The starting design is a 92-residue minibinder that rests its third and fourth helices against a mostly helical face of its target, a group-specific protein from Bacillales.

Target sequence: MIFLFRFDVTDKGMDFILNEEIAKDMYPDLEEMLRDVVKSLCSMLDYYKVYNKEKTIFSGVIHDNGEAEVTLSKGLGKYIDAYTKNQIIFEHGKLITELCTTIMDRRSAEAKLKGERW

Starting binder: MSIEIFNDPNFDKILKEVGIDPEEFKELSKAWEKSDNPNEERRKFLLKYLPKKMKIAEFPIDIYKMVGDEEGAKKKEKQLKALKELYELLKQ

Modelled complex:
Amino acid sequence: MIFLFRFDVTDKGMDFILNEEIAKDMYPDLEEMLRDVVKSLCSMLDYYKVYNKEKTIFSGVIHDNGEAEVTLSKGLGKYIDAYTKNQIIFEHGKLITELCTTIMDRRSAEAKLKGERW
Amino acid sequence: MSIEIFNDPNFDKILKEVGIDPEEFKELSKAWEKSDNPNEERRKFLLKYLPKKMKIAEFPIDIYKMVGDEEGAKKKEKQLKALKELYELLKQ
């Protein structure tokens, strides 16, 4: 299981935390797309932060079998209508996981071409 | 006519070709059960979602070509083509 991203509720609002290996050396075009999706998602989640009882309100991982999973904070879903929940999960969450996976794959391909051992 | 794709018995196969899990799409579709026109809601969702998937889908093609994996590249090119075809169908 590989951590991809999470949104944490803080005293000052909300923090987006991205896997450090993904964040450390992003490609400009992928970074822009990721930033746009994250900004939109943050605005939607901010509306529901008052109902969140955990530190993390929304997160994404990739499993050992390659499947991505995104997770809303426990019990949060009952405050979110079905249309907004679909926007959070599919339009944003799943897209972020696809972008994260793409960045990881490109980095691996570049390392392989340079003959580096990973 | 474009709404009729959702009633096509092959729609799950089309979803798989474009990289959308049919079971996840079925679960997502529950949000539209009580809509006056559920298939129009599905169309609207895909018209928003597919352009984003198409833009992301271009990167795996370049990656597979970079490492010389022609089978992988062809598989991803087929997926992008299917995405474009579905999008054009839904636009009319």

The binder's helix 3 lies by target Y83, N86 and F90. Helix 4 crosses a nonpolar patch around target L30, M33, L95 and L99, then continues to L113. All structures and binding outcomes here are computed, not measured. Each design is compared with the incumbent, the best binder so far.

## Design 1: K52V and I63H

On helix 4, binder K52 touches target L95, and I63 touches target D105 and R106. Predicted binding versus the incumbent: far weaker. No reliable pose emerges, and neither swap can be singled out.

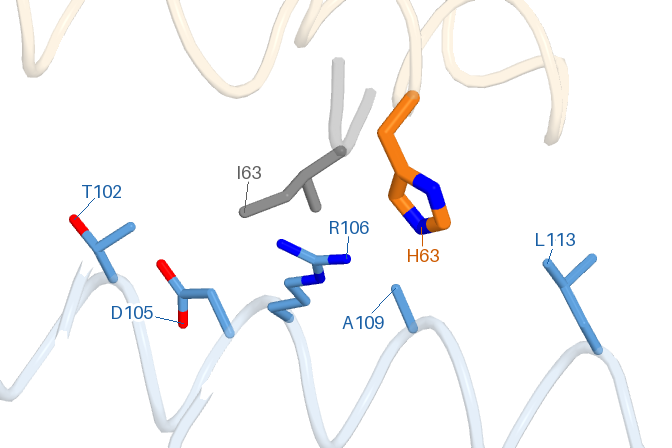
I63H overlaid on the incumbent's pose, with the old side chain gray, the new one orange, and target residues including D105 and R106 blue. The close-ups each come from a single predicted structure, whose polar contacts are dashed; the text follows the consensus of the predictions, so the two can differ.

## Design 2: F59R

Binder F59 sits against target D29, L30 and T102. Probably, F59R leaves the binder holding the target less tightly. Arginine forms a salt bridge with D29 but loses T102, suggesting that a charge pair cannot replace the ring's packing.

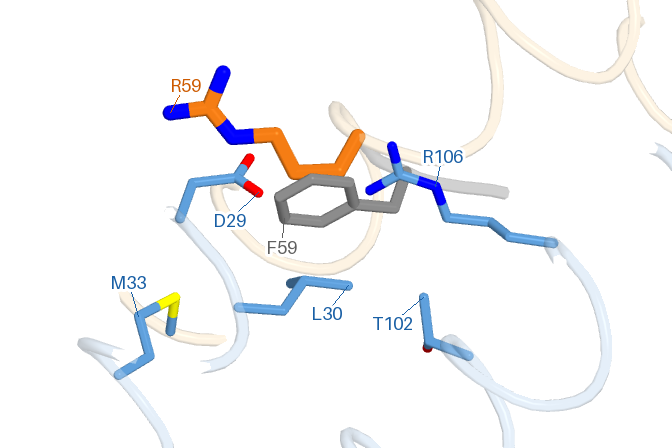
F59R beside target D29, L30 and T102.

## Design 3: E24Y and W32F

On helix 3, binder E24 lies against target F90 and pairs with K94, while W32 touches target Y83. In predicted binding, the advantage goes to the incumbent. The variant's placement is uncertain, but losing the acid or shrinking the ring could each contribute.

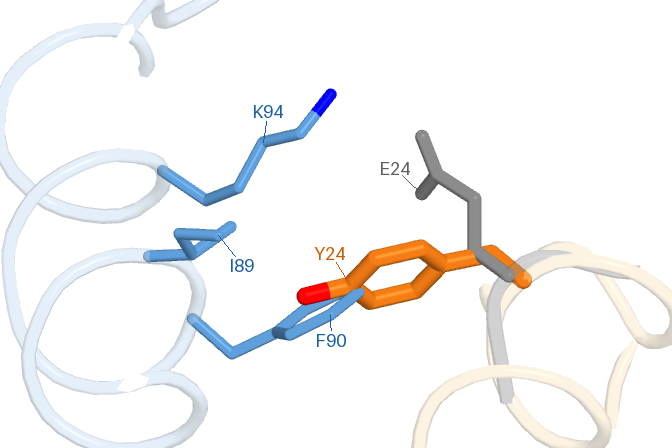
E24Y overlaid on the incumbent's pose, near target F90 and K94.

## Design 4: K55R

Binder K55 leans on target M33. With K55R, the binder's modelled hold is weaker. There is no dependable pose, though arginine's broad charged tip may suit the nonpolar methionine poorly.

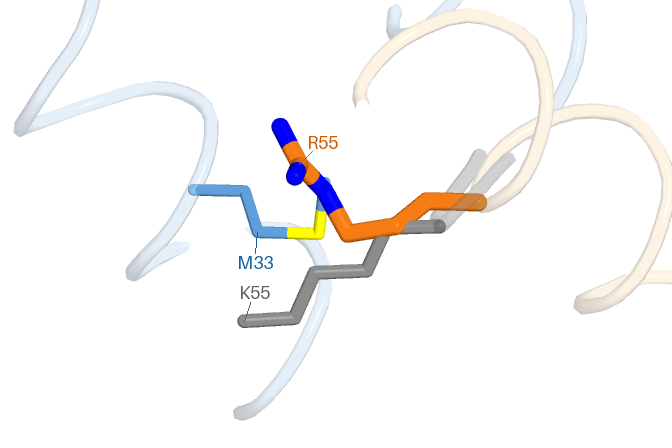
K55R overlaid on the incumbent's pose, beside target M33.

## Design 5: I56V

Binder I56 nestles among target M33, L95, E98 and L99. The swap is predicted to leave binding about the same. Valine, one carbon smaller, loses E98 but keeps the nonpolar neighbours, which may be what matters. The swap is not kept.

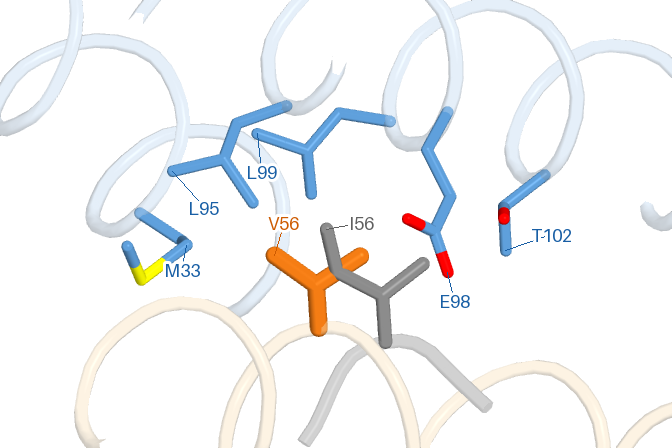
I56V among target M33, L95, E98 and L99.

## Design 6: E24I

This swap replaces only binder E24, the partner of target F90 and K94. Following E24I, the complex shows impaired predicted binding. Isoleucine still reaches F90 but cannot pair with K94, so the salt bridge appears to be worth keeping.

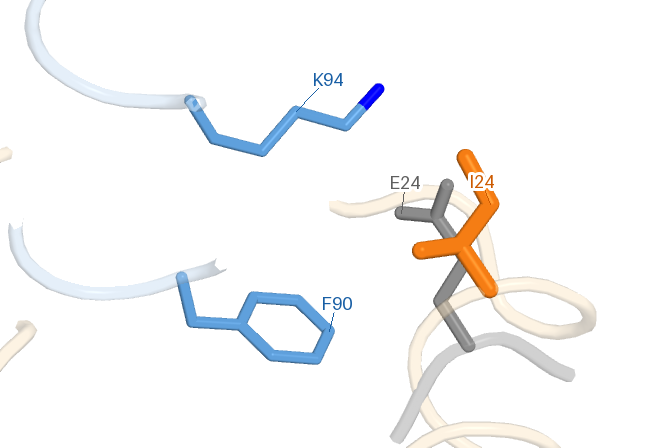
E24I beside target F90 and K94.

## Design 7: A31W

Binder A31 touches target A82. Expected binding of A31W versus the incumbent: weaker. The binder cannot be placed reliably; tryptophan may simply be too bulky where the helices approach so closely.

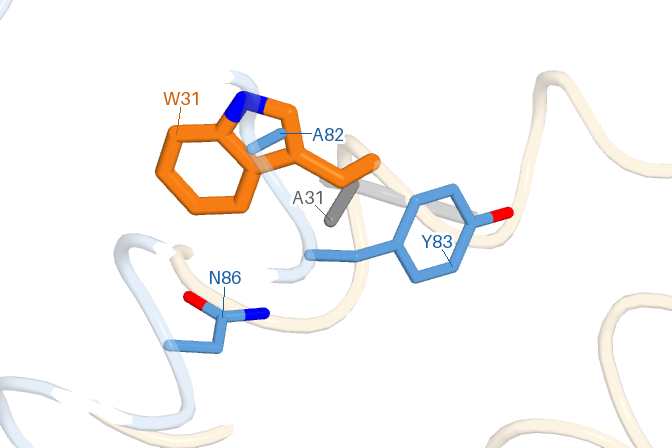
A31W overlaid on the incumbent's pose, near target A82, Y83 and N86.

## Design 8: E24Y and I56V

Binder E24 contacts target F90 and K94, and I56 the patch around target L99. Together, the swaps probably loosen the binder's predicted grip. The new contacts are unresolved. Since I56V alone changes little, losing the acid at 24 is the likelier cause.

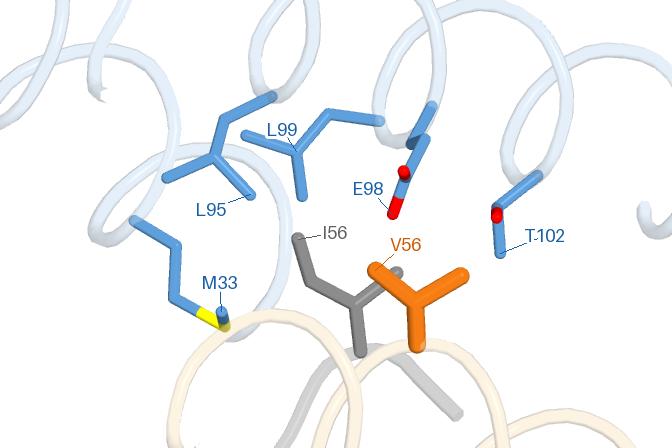
I56V overlaid on the incumbent's pose, among target M33, L95 and L99.

## Design 9: E24F and I63Y

Aromatic rings replace binder E24, beside target F90 and K94, and binder I63, beside target D105 and R106. The computed advantage goes to the incumbent by a wide margin. No trustworthy pose results. This design and design 1 both put a ring at 63 and fall sharply, hinting at a poor fit there, though neither isolates it.

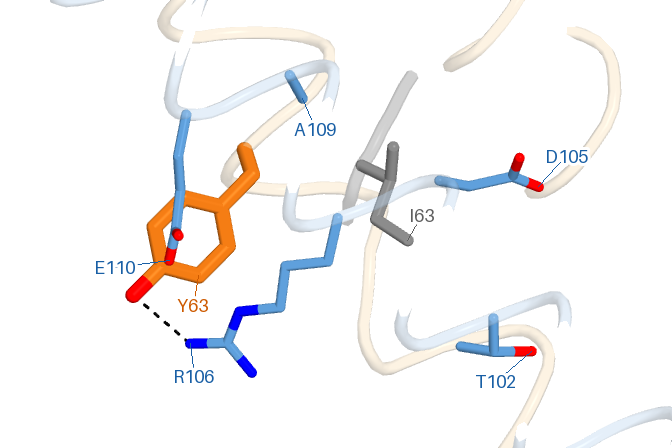
I63Y near target D105, R106 and A109.

## Design 10: K55L

The incumbent is still the starting design, where binder K55 touches target M33. In the K55L variant, the predicted hold is stronger. Leucine reaches both L30 and M33. Given arginine's result, this patch seems to prefer an uncharged, hydrophobic partner. The gain comes despite binder K48 losing its salt bridge to target E91 and I63 leaving target D105. K55L is carried forward.

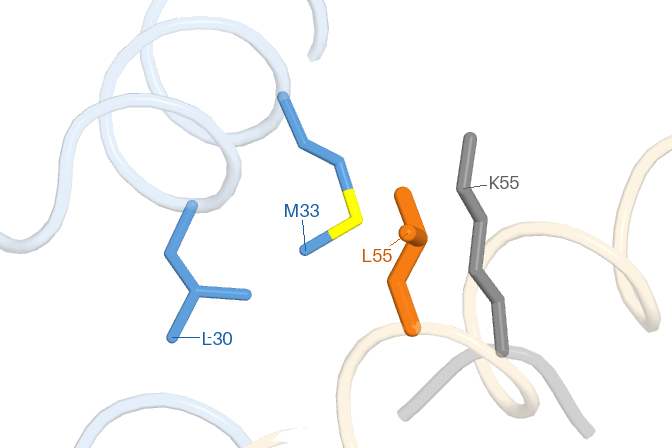
K55L beside target L30 and M33.

## Design 11: P60R

In the new incumbent, binder P60 touches target T102. P60R is predicted to strengthen binding. Arginine hydrogen-bonds to target T101 and T102 and forms a salt bridge with D105, while neighbouring contacts shift. These polar links plausibly explain the gain, and removing a proline may also steady helix 4. P60R joins K55L in the incumbent.

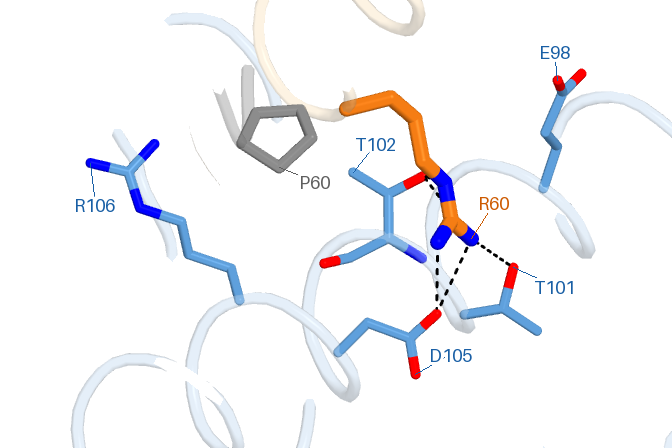
P60R near target T101, T102 and D105.

## Design 12: L28F and D62H

Binder L28 now rests on target Y83 and F90, and D62 pairs with target R106. Following these swaps, the modelled complex binds less well. F28 keeps F90 and trades Y83 for N86 and Q87, while H62 finds no lasting partner. The broken salt bridge is a plausible cost, but the swaps are not tested separately.

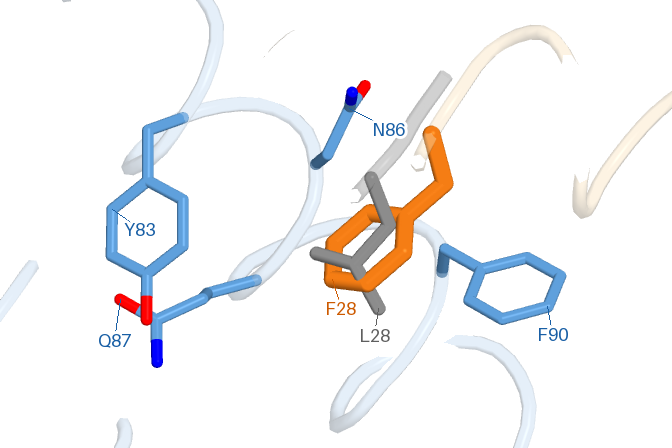
L28F among target Y83, N86, Q87 and F90.

## Design 13: A31I and F59H

Binder A31 now touches target Y83, and F59 lies among target Y27, L30, T102 and R106. Predicted binding versus the incumbent: stronger. I31 stays on Y83. H59 keeps the old ring's neighbours and hydrogen-bonds to target D29 and R106. A polar ring may suit this partly charged site, although isoleucine's extra nonpolar surface could also contribute. Both swaps are carried forward.

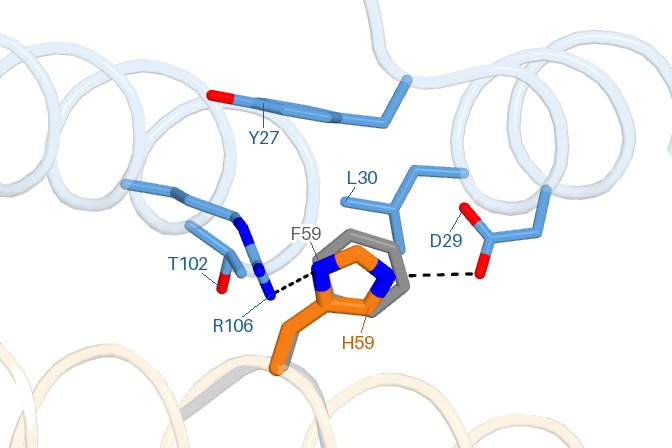
F59H among target Y27, D29, L30, T102 and R106.

## Design 14: K53R

Binder K53 forms a salt bridge with target E98. K53R is expected to leave the binder attached about as tightly. Arginine makes the same pairing, so either positive side chain seems adequate. The incumbent keeps lysine.

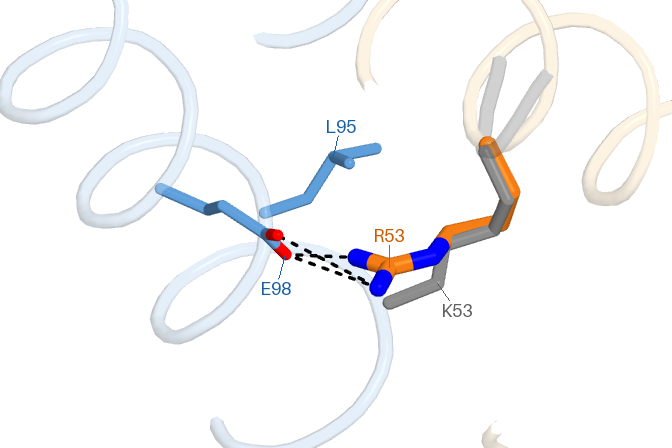
K53R near target L95 and E98.

## Design 15: K30W

Binder K30 lies against target Y83. In predicted binding, K30W and the incumbent roughly tie. Tryptophan touches the same tyrosine and finds no new partner, which may be why its bulk adds little. Lysine stays.

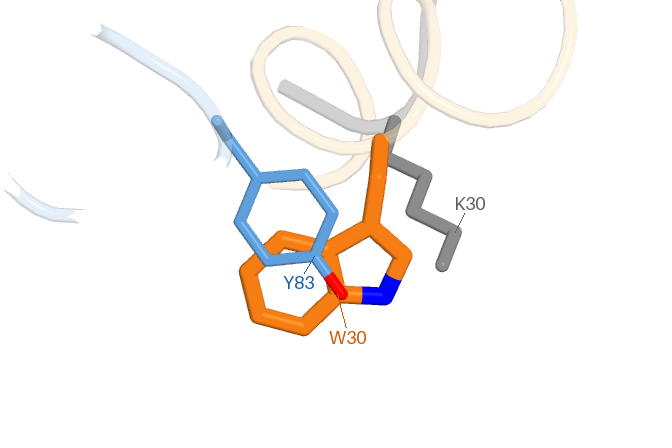
K30W beside target Y83.

## Design 16: K30E and H59Q

Binder K30 touches target Y83, while H59 combines ring packing with hydrogen bonds to target D29 and R106. In this variant, the computed hold is weaker. E30 has no stable contact. Q59 keeps the hydrogen bonds but packs only against L30, and binder L55 slips off target D29 and L30. As with F59R, polar links seem not to substitute for a ring, though K30E may share the blame.

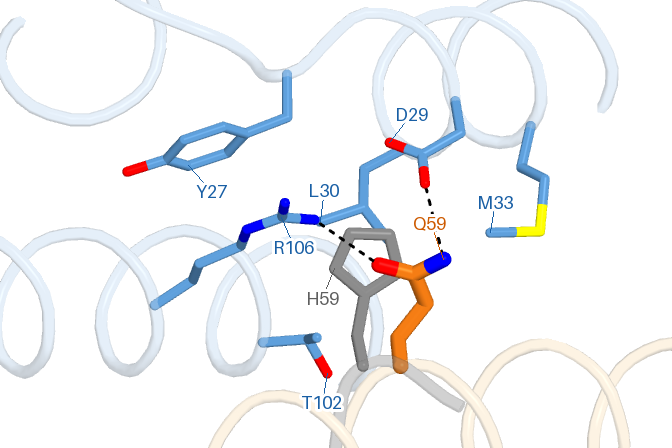
H59Q among target Y27, D29, L30, T102 and R106.

## The resulting binder

The best overall is design 13, carrying A31I, K55L, F59H and P60R. It has a confidently modelled interface and is predicted to bind far better than the starting design.

Final binder: MSIEIFNDPNFDKILKEVGIDPEEFKELSKIWEKSDNPNEERRKFLLKYLPKKMLIAEHRIDIYKMVGDEEGAKKKEKQLKALKELYELLKQ

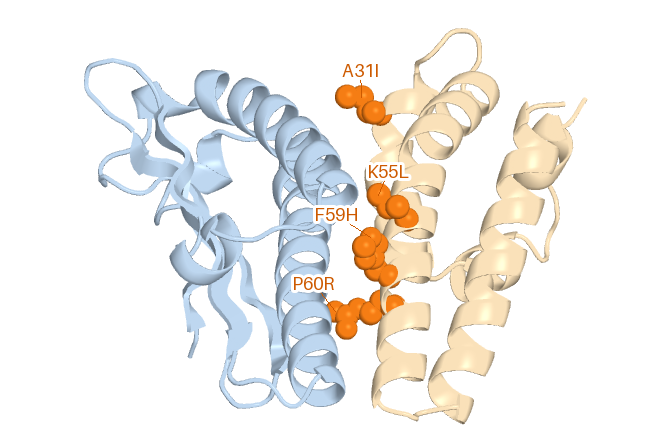
The whole final complex, with the target pale blue, the binder pale orange, and side chains that differ from the start as orange spheres.

## What the target wants

Binder helix 4 carries most of the interface. The predictions favor hydrophobic leucine at 55 against target L30 and M33, isoleucine or valine at 56 by target L99, and arginine at 60 to reach target T101, T102 and D105. At 59 they favor a ring, with histidine doing best, though it is only tested alongside isoleucine at 31, which rests on target Y83.

Around this core, the predictions favor complementary charges: an acid at binder 24 for target K94, lysine or arginine at 53 for target E98, and probably an acid at 62 for target R106. They disfavor nonpolar or aromatic replacements at 24, arginine at 55 or 59, tryptophan at 31 and, on the evidence of paired swaps only, rings at 63.